The target was the DNA-directed RNA polymerase 18 kDa subunit of Vaccinia virus.

Target sequence: MSSFVTNGYLPVTLEPHELTLDIKTNIRNAVYKTYLHREISGKMAKKIEIREDVELPLGEIVNNSVVINVPCVITYAYYHVGDIVRGTLNIEDESNVTIQCGDLICKLSRDSGTVSFSDSKYCFFRNGNAYDNGSEVTAVLMEAQQGIESSFVFLANIVDS

Starting nanobody, numbered sequentially: QVQLVETGGGLVQPGGSLRLSCTASGFTSSNSYEYWVRQAPGKGLEWLSGISERTGGKSYARSVKGRFTISRDNAKNTLYLQMNSLQPDDTAVYFCVKLEFGIGIFNIHQYWGQGTQVTVSS

Here is the predicted structure of the unmutated complex.
């Protein structure tokens, strides 16, 4: 996992009821709710710091809401193709095999191995090795996929120890 | 010495009209958003209408759209709310609010007027 820090403007929307009391807190909460720990365009904001040294742009009125572009220092994290990760193998069926690695979901393609069902449990077979459903496995990231809300998604292959 | 002073409240019959005024003084920035909020007896605060000082963009709550009109006289530094077709449900204390934007989020200031009473009653 790699990270970088950047300056940027994060647009937030305040609803009418958020314009009556405690507006600074409502702006801060809107920034965190909208962006913190969310996968957007291949990266995830792990830390957001609202800047004190830059003028806050005047809000735009859209319908009954105010849109404010909040100046922030943002720490982003992301994964690369070729990264090695460890996670929990989840075999739902022959076509749905994943590895859960915290904020990363690895999908295993059909070409990467074979699923078997025996003694009321699933196993994933690859290159002469068997991996039990629910076991911890190591994988290499092959290709970025569209993320899901709070998770990165990559195509991956299990790698042997 | 930042002040907002509302005037123009009073007693009016159903179907009547009032114009509220809010005169601002002591402000040094033109980067602001000005709006009207009301509080009916026993109710919470309700945002009604806002105007961006810089762009002139206006918006209205559904409950007042078509009946209320927000406007501004920059020369007099005065915000207006023209209220038409008033009904008993419009009875409330009406506040003008000015949101000023400065450098950084900690330089955002929300200023409230003292409020003006509007009573709609036969």
């Amino acid at each position: 996992m790699s990270s970088f820090v950047t300056n940027g403007y994060l647009p937030v929307t305040l609803e009418p009821h958020e314009l009556t009391l405690d507006i600074k807190t409502n702006i801060r909460n809107a920034v965190y709710k909208t962006y913190l720990h969310r996968e957007i365009s291949g990266k995830m904001a792990k830390k957001i710091e609202i800047r004190e040294d830059v003028e806050l742009p005047l809000g735009e009125i859209v319908n009954n809401s105010v849109v404010i572009n909040v100046p922030c220092v943002i720490t982003y994290a992301y994964y690369h193709v070729g990264d090695i990760v460890r996670g929990t193998l989840n075999i739902e069926d022959e076509s749905n095999v994943t590895i859960q690695c915290g904020d990363l979901i690895c999908k295993l393609s059909r070409d990467s191995g074979t699923v078997s069902f025996s003694d009321s449990k699933y196993c994933f077979f690859r290159n002469g090795n068997a991996y039990d459903n629910g076991s911890e496995v190591t994988a290499v990231l092959m290709e970025a996929q569209q993320g899901i809300e709070s998770s990165f998604v990559f195509l991956a292959n299990i790698v042997d120890s | 010495q930042v002040q907002l002073v509302e005037t123009g409240g009073g007693l009016v019959q159903p179907g009547g009209s009032l114009r509220l005024s809010c005169t601002a003084s002591g402000f040094t920035s033109s980067n602001s958003y000005e709006y009207w909020v009301r509080q009916a007896p026993g109710k919470g605060l309700e945002w009604l209408s806002g105007i961006s000082e810089r762009t002139g963009g206006k918006s209205y709550a559904r409950s007042v759209k078509g009946r209320f009109t927000i406007s501004r006289d920059n020369a007099k530094n005065t915000l207006y709310l023209q209220m038409n077709s008033l009904q008993p449900d419009d009875t409330a204390v009406y506040f003008c609010v000015k949101l000023e934007f400065g450098i950084g989020i900690f330089n955002i200031h929300q200023y409230w007027g003292q409020g003006t009473q509007v009573t709609v009653s036969s």

All structures and outcomes here were computed, not measured in an assay.

## Variant 1

The binder edits K58T+F106S scored far above the starting design and gave the new template. In CDR3, F106 had rested against target E52. Serine hydrogen-bonded to target E52 and R28 and kept the backbone bond to K24, plausibly suiting this charged patch. CDR2 position 58 still only grazed target I61, although the edits were not tested separately.

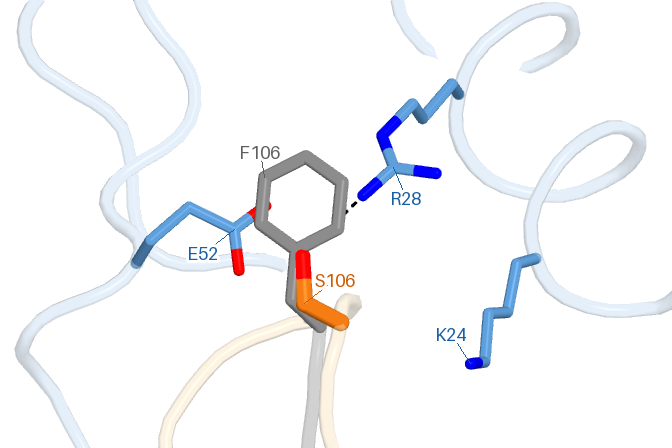
F106S beside target K24, R28 and E52, with the old side chain gray, the new one orange and target residues blue. Only one of the repeated predictions is pictured each time, with dashes for its possible hydrogen bonds; the text goes by what most predictions agree on, which may be fewer bonds.

## Variant 2

S30L+L99V+S106H was predicted to diminish binding. Histidine still bonded to target E52 but lost serine's bond to R28, a possible cost. The shorter V99 stayed against target I23, and position 30 in CDR1 had no lasting contact either way.

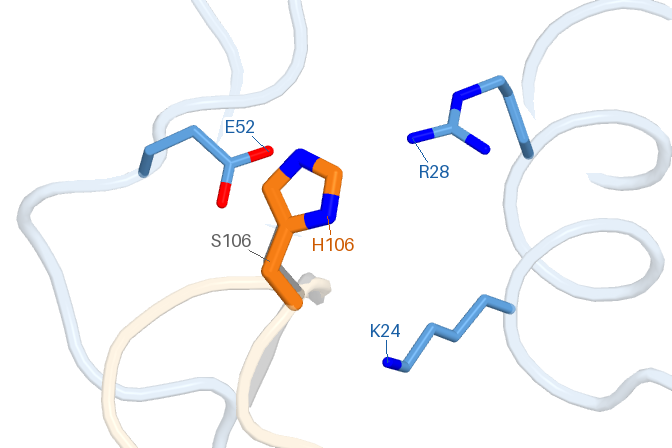
S106H with target K24, R28 and E52.

## Variant 3

I103R+Q110L, both in CDR3, scored below the template. Arginine traded packing on target D53 and E55 for a bond to the D53 backbone. Leucine lay against target T20 and L21, but its nonpolar side chain could not replace glutamine's bond to the target L19 backbone.

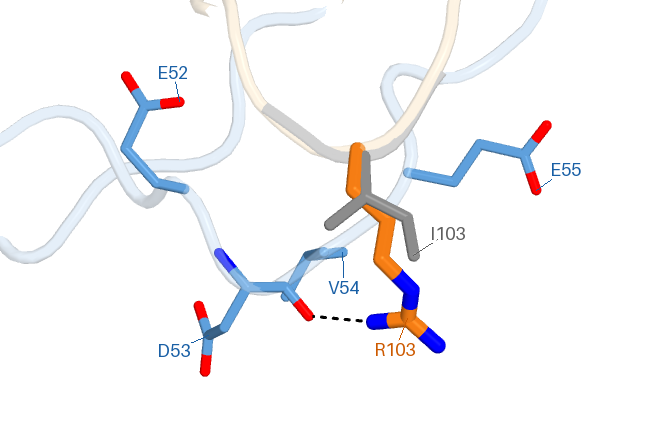
I103R along target E52 to E55.

## Variant 4

I105L+I108V+Q110E was computed to be neutral and was set aside. L105 reproduced isoleucine's contacts with target K24, I27, R28 and I50, as a similar hydrophobic residue might. Position 108 moved from target L56 to K24, and E110 gave up the bond to target L19.

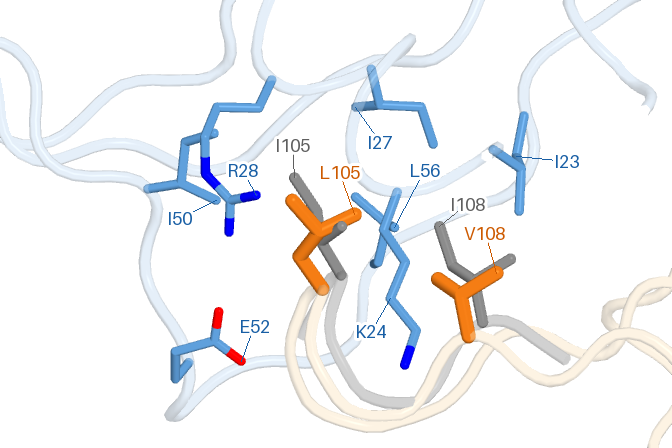
I105L and I108V among target K24, I27, R28, I50 and L56.

## Variant 5

G57S+I103P scored level with the template, which was retained. Serine in CDR2 firmed up a faint contact with target I61, while proline only skimmed target D53 to E55, where isoleucine had packed. These changes may have been minor or may have offset each other.

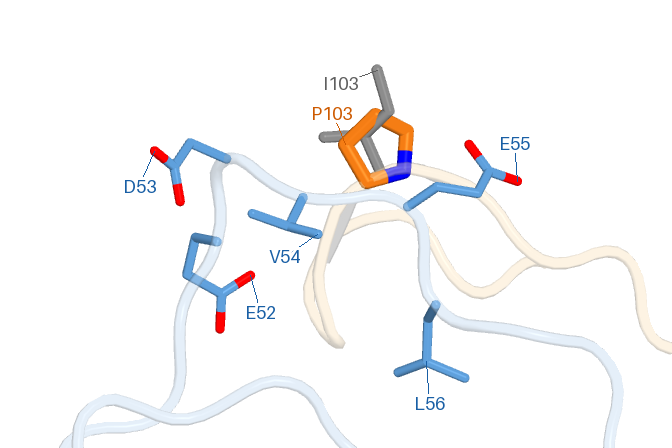
I103P along target E52 to L56.

## Variant 6

Y33F+I103R+I105L+Q110L was computed to be unfavorable. F33 in CDR1 spread onto target L58 to E60, R103 bonded to the target D53 backbone, and L105 lost touch with target K24. As in variant 3, L110 lacked the bond to target L19, but so had the neutral variant 4, so that loss alone was a poor explanation.

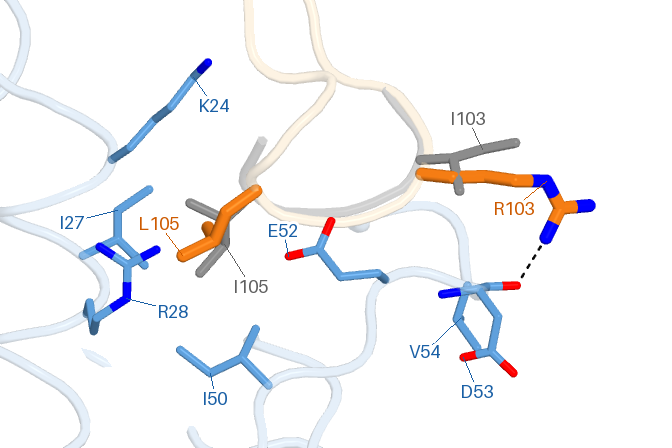
I105L and I103R near target I27, R28, I50, D53 and V54.

## Variant 7

S52I+I103P+I105L was predicted to boost binding and became the template. In CDR2, serine had hardly reached target L58 and I61, whereas isoleucine packed against both and E60, plausibly covering hydrophobic surface. P103 contacted target D53 and V54, and L105 held target I27, R28 and I50. Those CDR3 edits had appeared in neutral variants, but S52I was never tested alone.

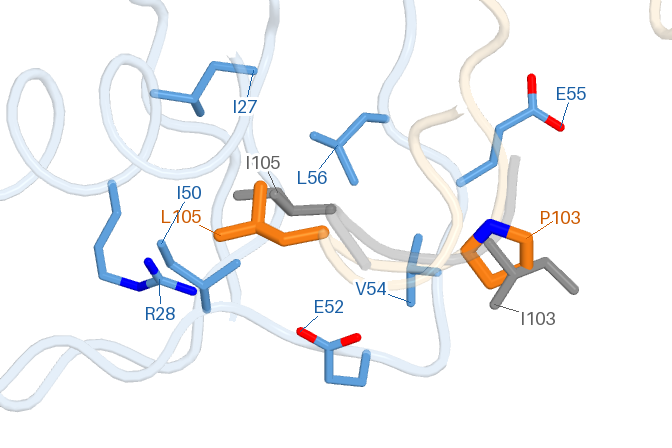
I105L and I103P near target I27, R28, I50 and V54.

## Variant 8

R54A+Q110E left predicted binding about the same and was not kept. Alanine removed a CDR2 salt bridge to target E55, and glutamate dropped the bond to the target L19 backbone. Neither interaction therefore appeared essential.

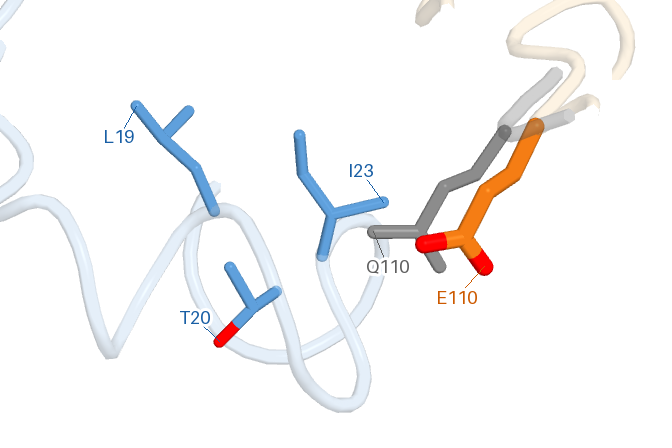
Q110E beside target L19, T20 and I23.

## Variant 9

S29L+N107G+I108V+Q110E scored slightly above the template and replaced it. V108 touched target I23 as well as K24, while E110 again lost the bond to target L19. Positions 29 and 107 had no stable contact before or after. The contacts did not clearly explain this small gain.

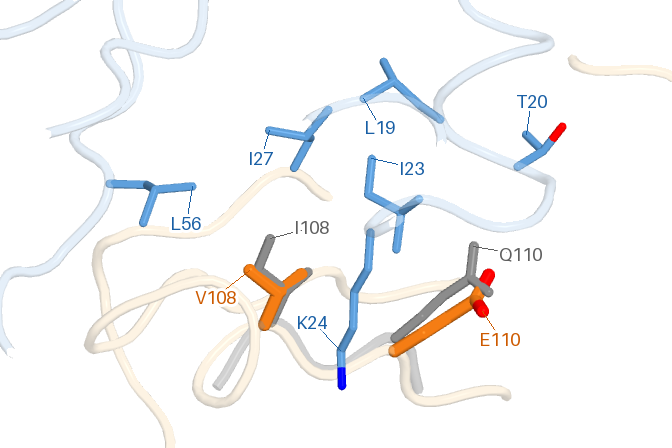
I108V and Q110E near target L19, T20, I23 and K24.

## Variant 10

Y33M+F101Y+P103A was computed to be strongly unfavorable. F101 had packed against target L56, L58 and I68. Tyrosine lost the I68 contact, perhaps because its hydroxyl suited that hydrophobic patch poorly. M33 lost target L19, A103 lost target D53, and binder N31 no longer bonded to the target backbone, so the damage could have had several sources.

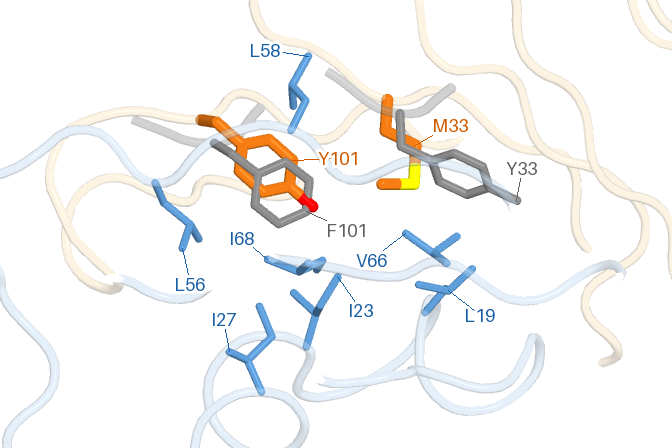
F101Y and Y33M among target L19, L56, L58, V66 and I68.

## Variant 11

I52L+P103L+S106F scored on a par with the template and was not adopted. L52 preserved packing on target L58, E60 and I61, and L103 extended along target D53 to E55. F106 replaced serine's side-chain bond to target E52 with packing. This tolerated reversal cautioned against crediting variant 1 to serine alone.

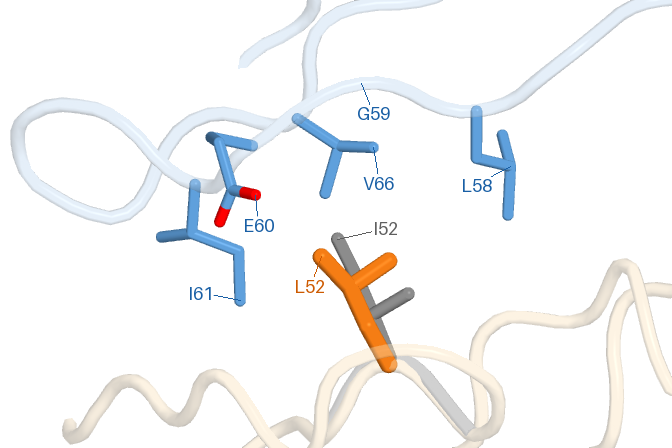
I52L beside target L58, E60 and I61.

## Variant 12

T55K+T58R, both in CDR2, made no appreciable difference to predicted binding, and the template stood. Unlike threonine, K55 reached target G59 and formed a salt bridge with E60, while R58 remained at the edge of target I61. The added charge pair brought no evident benefit, perhaps because water competes for surface charges.

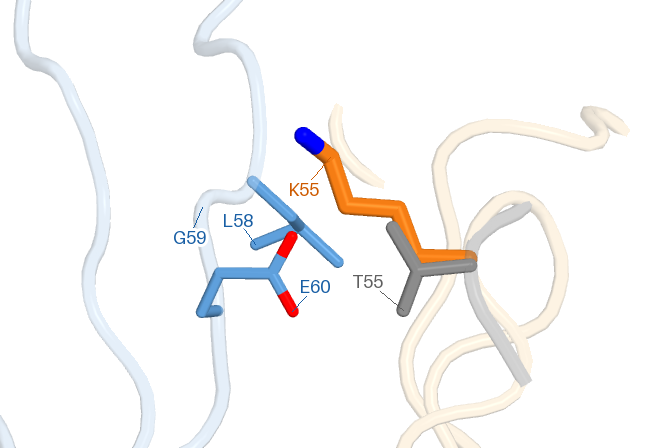
T55K near target L58, G59 and E60.

## Variant 13

R54K+L99V+P103N+G104N scored far below the template. G104 had made a backbone-to-backbone bond with target V54. Asparagine lost it and lay against target E52 and D53, while N103 bonded to the target E55 backbone. Glycine may permit a loop shape that other residues resist. However, K54 also lost the bridge to target E55, and V99 loosened from target L19.

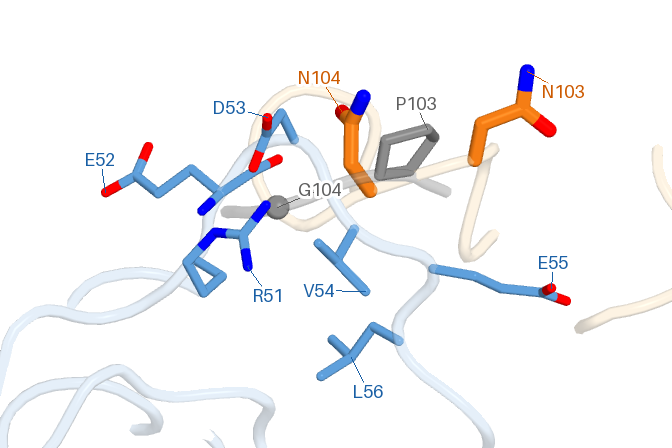
G104N and P103N along target R51 to L56.

## Variant 14

I52W+F101E was predicted to diminish binding sharply. Both original residues had packed around target L58, but the variant could not be placed reliably, leaving its contacts unknown. Excess bulk at 52 or a charge facing the hydrophobic patch at 101 could have been responsible.

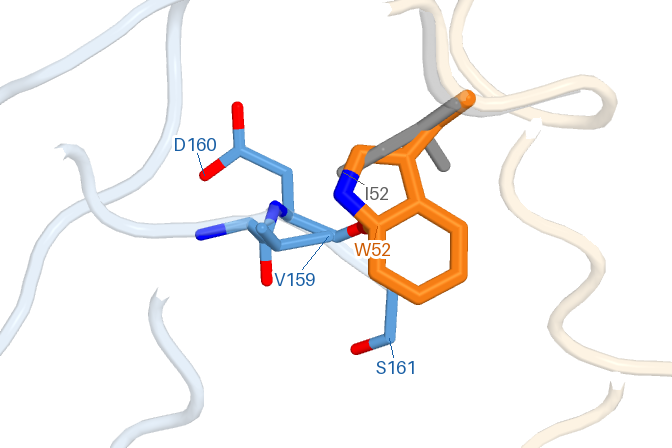
I52W with target V159, D160 and S161, the old binder overlaid on the new pose.

## Variant 15

R54L+E110K was computed to be neutral, leaving the template in place. Leucine gave up the salt bridge to target E55, while lysine bonded to the backbone of target T20 and L21, a region glutamate had only brushed. Both positions again seemed tolerant of changes in charge.

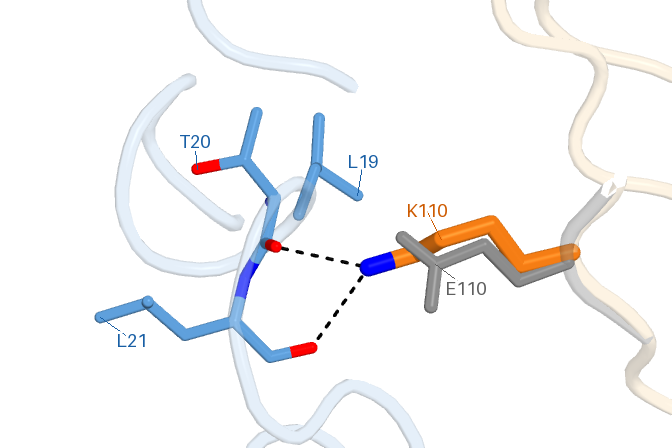
E110K beside target L19, T20 and L21.

## Variant 16

N31L+S32Y+G57W scored far below the template. Leucine could not make asparagine's side-chain bonds to the backbone of target L56 and L58. Y32 engaged target L58 and G59, and W57 spread over target P16, I61, N64 and V66. The binder shifted and its I52 left target L58, suggesting that new contacts displaced established ones.

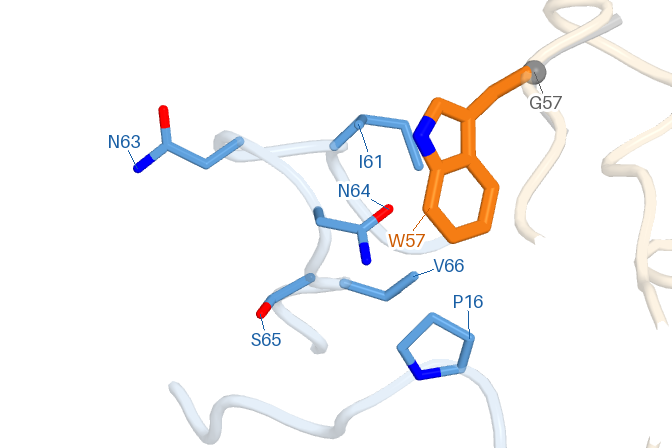
G57W with target P16, I61, N64 and V66, the old binder overlaid on the new pose.

## Variant 17

With R54S+G57S+P103R+V108I, predicted binding hardly changed, and the template was retained. S54 lost the bridge to target E55, S57 bonded to the target I61 backbone, and I108 kept target I23 but not K24. R103 bonded to the target D53 backbone as in variants 3 and 6, so arginine there was not always accompanied by a penalty.

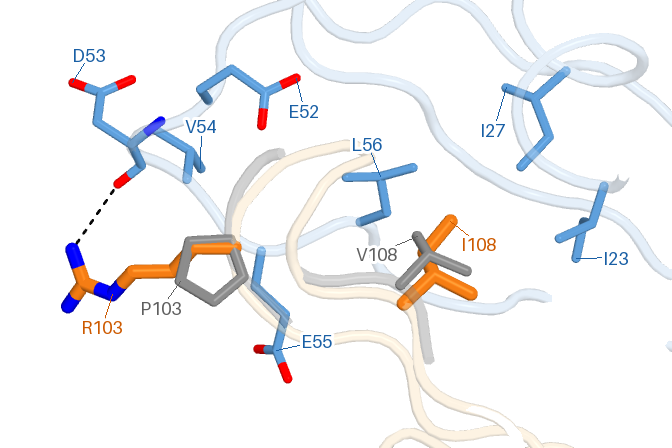
P103R and V108I near target I23, D53 and V54.

## Variant 18

G57W+G104K+L105W was computed to be highly unfavorable. K104 touched target D53 but lost the backbone bond to V54, echoing variant 13. W57 covered the same patch as in variant 16, and W105 exchanged target R28 for contacts including K24 and L56. Binder N31 lost its bonds to the target backbone, so the added bulk may have disturbed the wider fit.

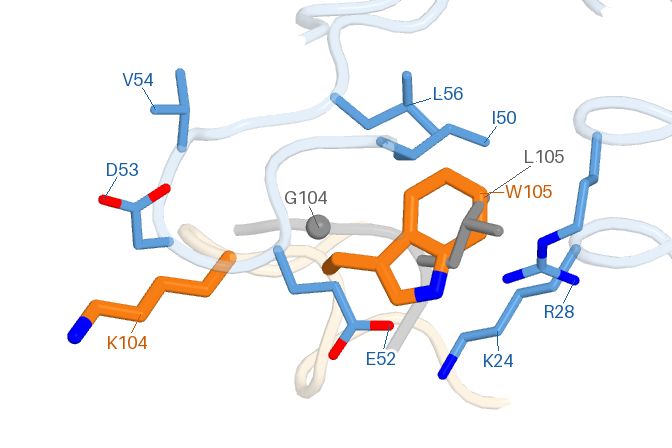
L105W and G104K near target K24, R28, I50, D53 and V54.

## Variant 19

T55Y+S59Y+L99M was predicted to diminish binding greatly. Y55 newly bonded to the target L58 backbone, Y59 added target P16, and M99 moved from target L19 to T20 and I23. Meanwhile, binder Y33 and W47 lost target V66 and N64, respectively. The larger side chains may have crowded out existing packing.

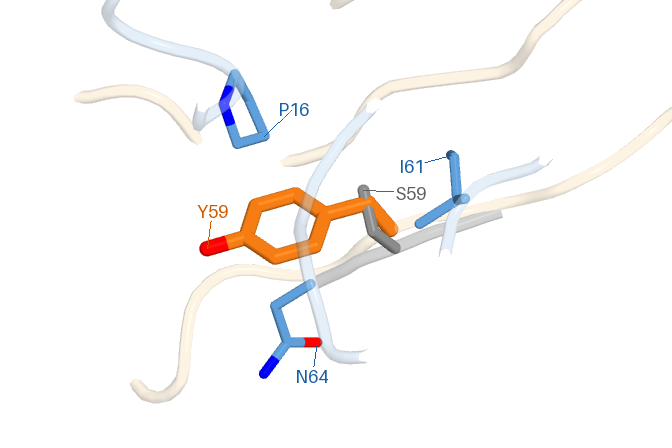
S59Y beside target P16, I61 and N64.

## Final design

Variant 9 was the overall best. It carried S29L+S52I+K58T+I103P+I105L+F106S+N107G+I108V+Q110E and scored far above the start, with moderate confidence in its predicted interface.

Final sequence: QVQLVETGGGLVQPGGSLRLSCTASGFTLSNSYEYWVRQAPGKGLEWLSGIIERTGGTSYARSVKGRFTISRDNAKNTLYLQMNSLQPDDTAVYFCVKLEFGPGLSGVHEYWGQGTQVTVSS

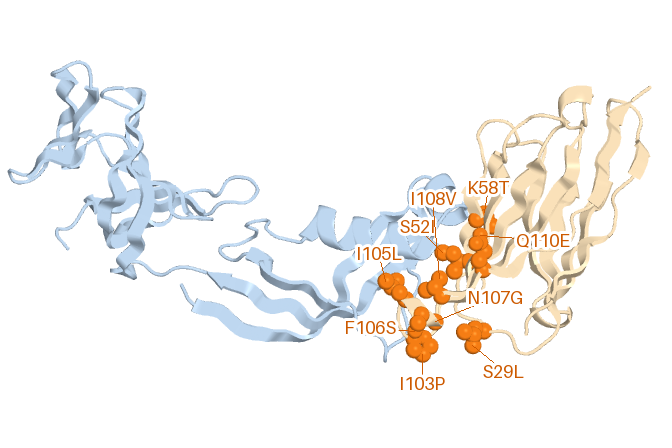
The final complex, with the target pale blue, the binder pale orange and side chains that differ from the start as orange spheres.

## What the predictions favored

The predictions favored hydrophobic packing combined with hydrogen bonds to the target backbone, although combined edits made each positional preference an inference. The packing came from binder F101 on target L56, L58 and I68, isoleucine or leucine at 52 on target L58 and I61, and either residue at 105 on target I27 and I50. Valine or isoleucine at 108 met the target helix around I23, while binder Y33, Y35, W47 and L99 covered target P16, L19, T20, N64 and V66.

For hydrogen bonding, the best design kept N31 against the backbone of target L56 and L58, and G104 paired with target V54. S106 bonded to target E52, though phenylalanine was tolerated there in a later variant. Binder positions 54, 103 and 110 accepted varied chemistry, and salt bridges to target E55 or E60 offered little apparent advantage.

The predictions argued against replacing N31, L99, F101 or G104, against leucine at 110, and against large aromatic residues at 52, 57 or 59. Variants carrying those edits all scored below their templates, even when they made new contacts.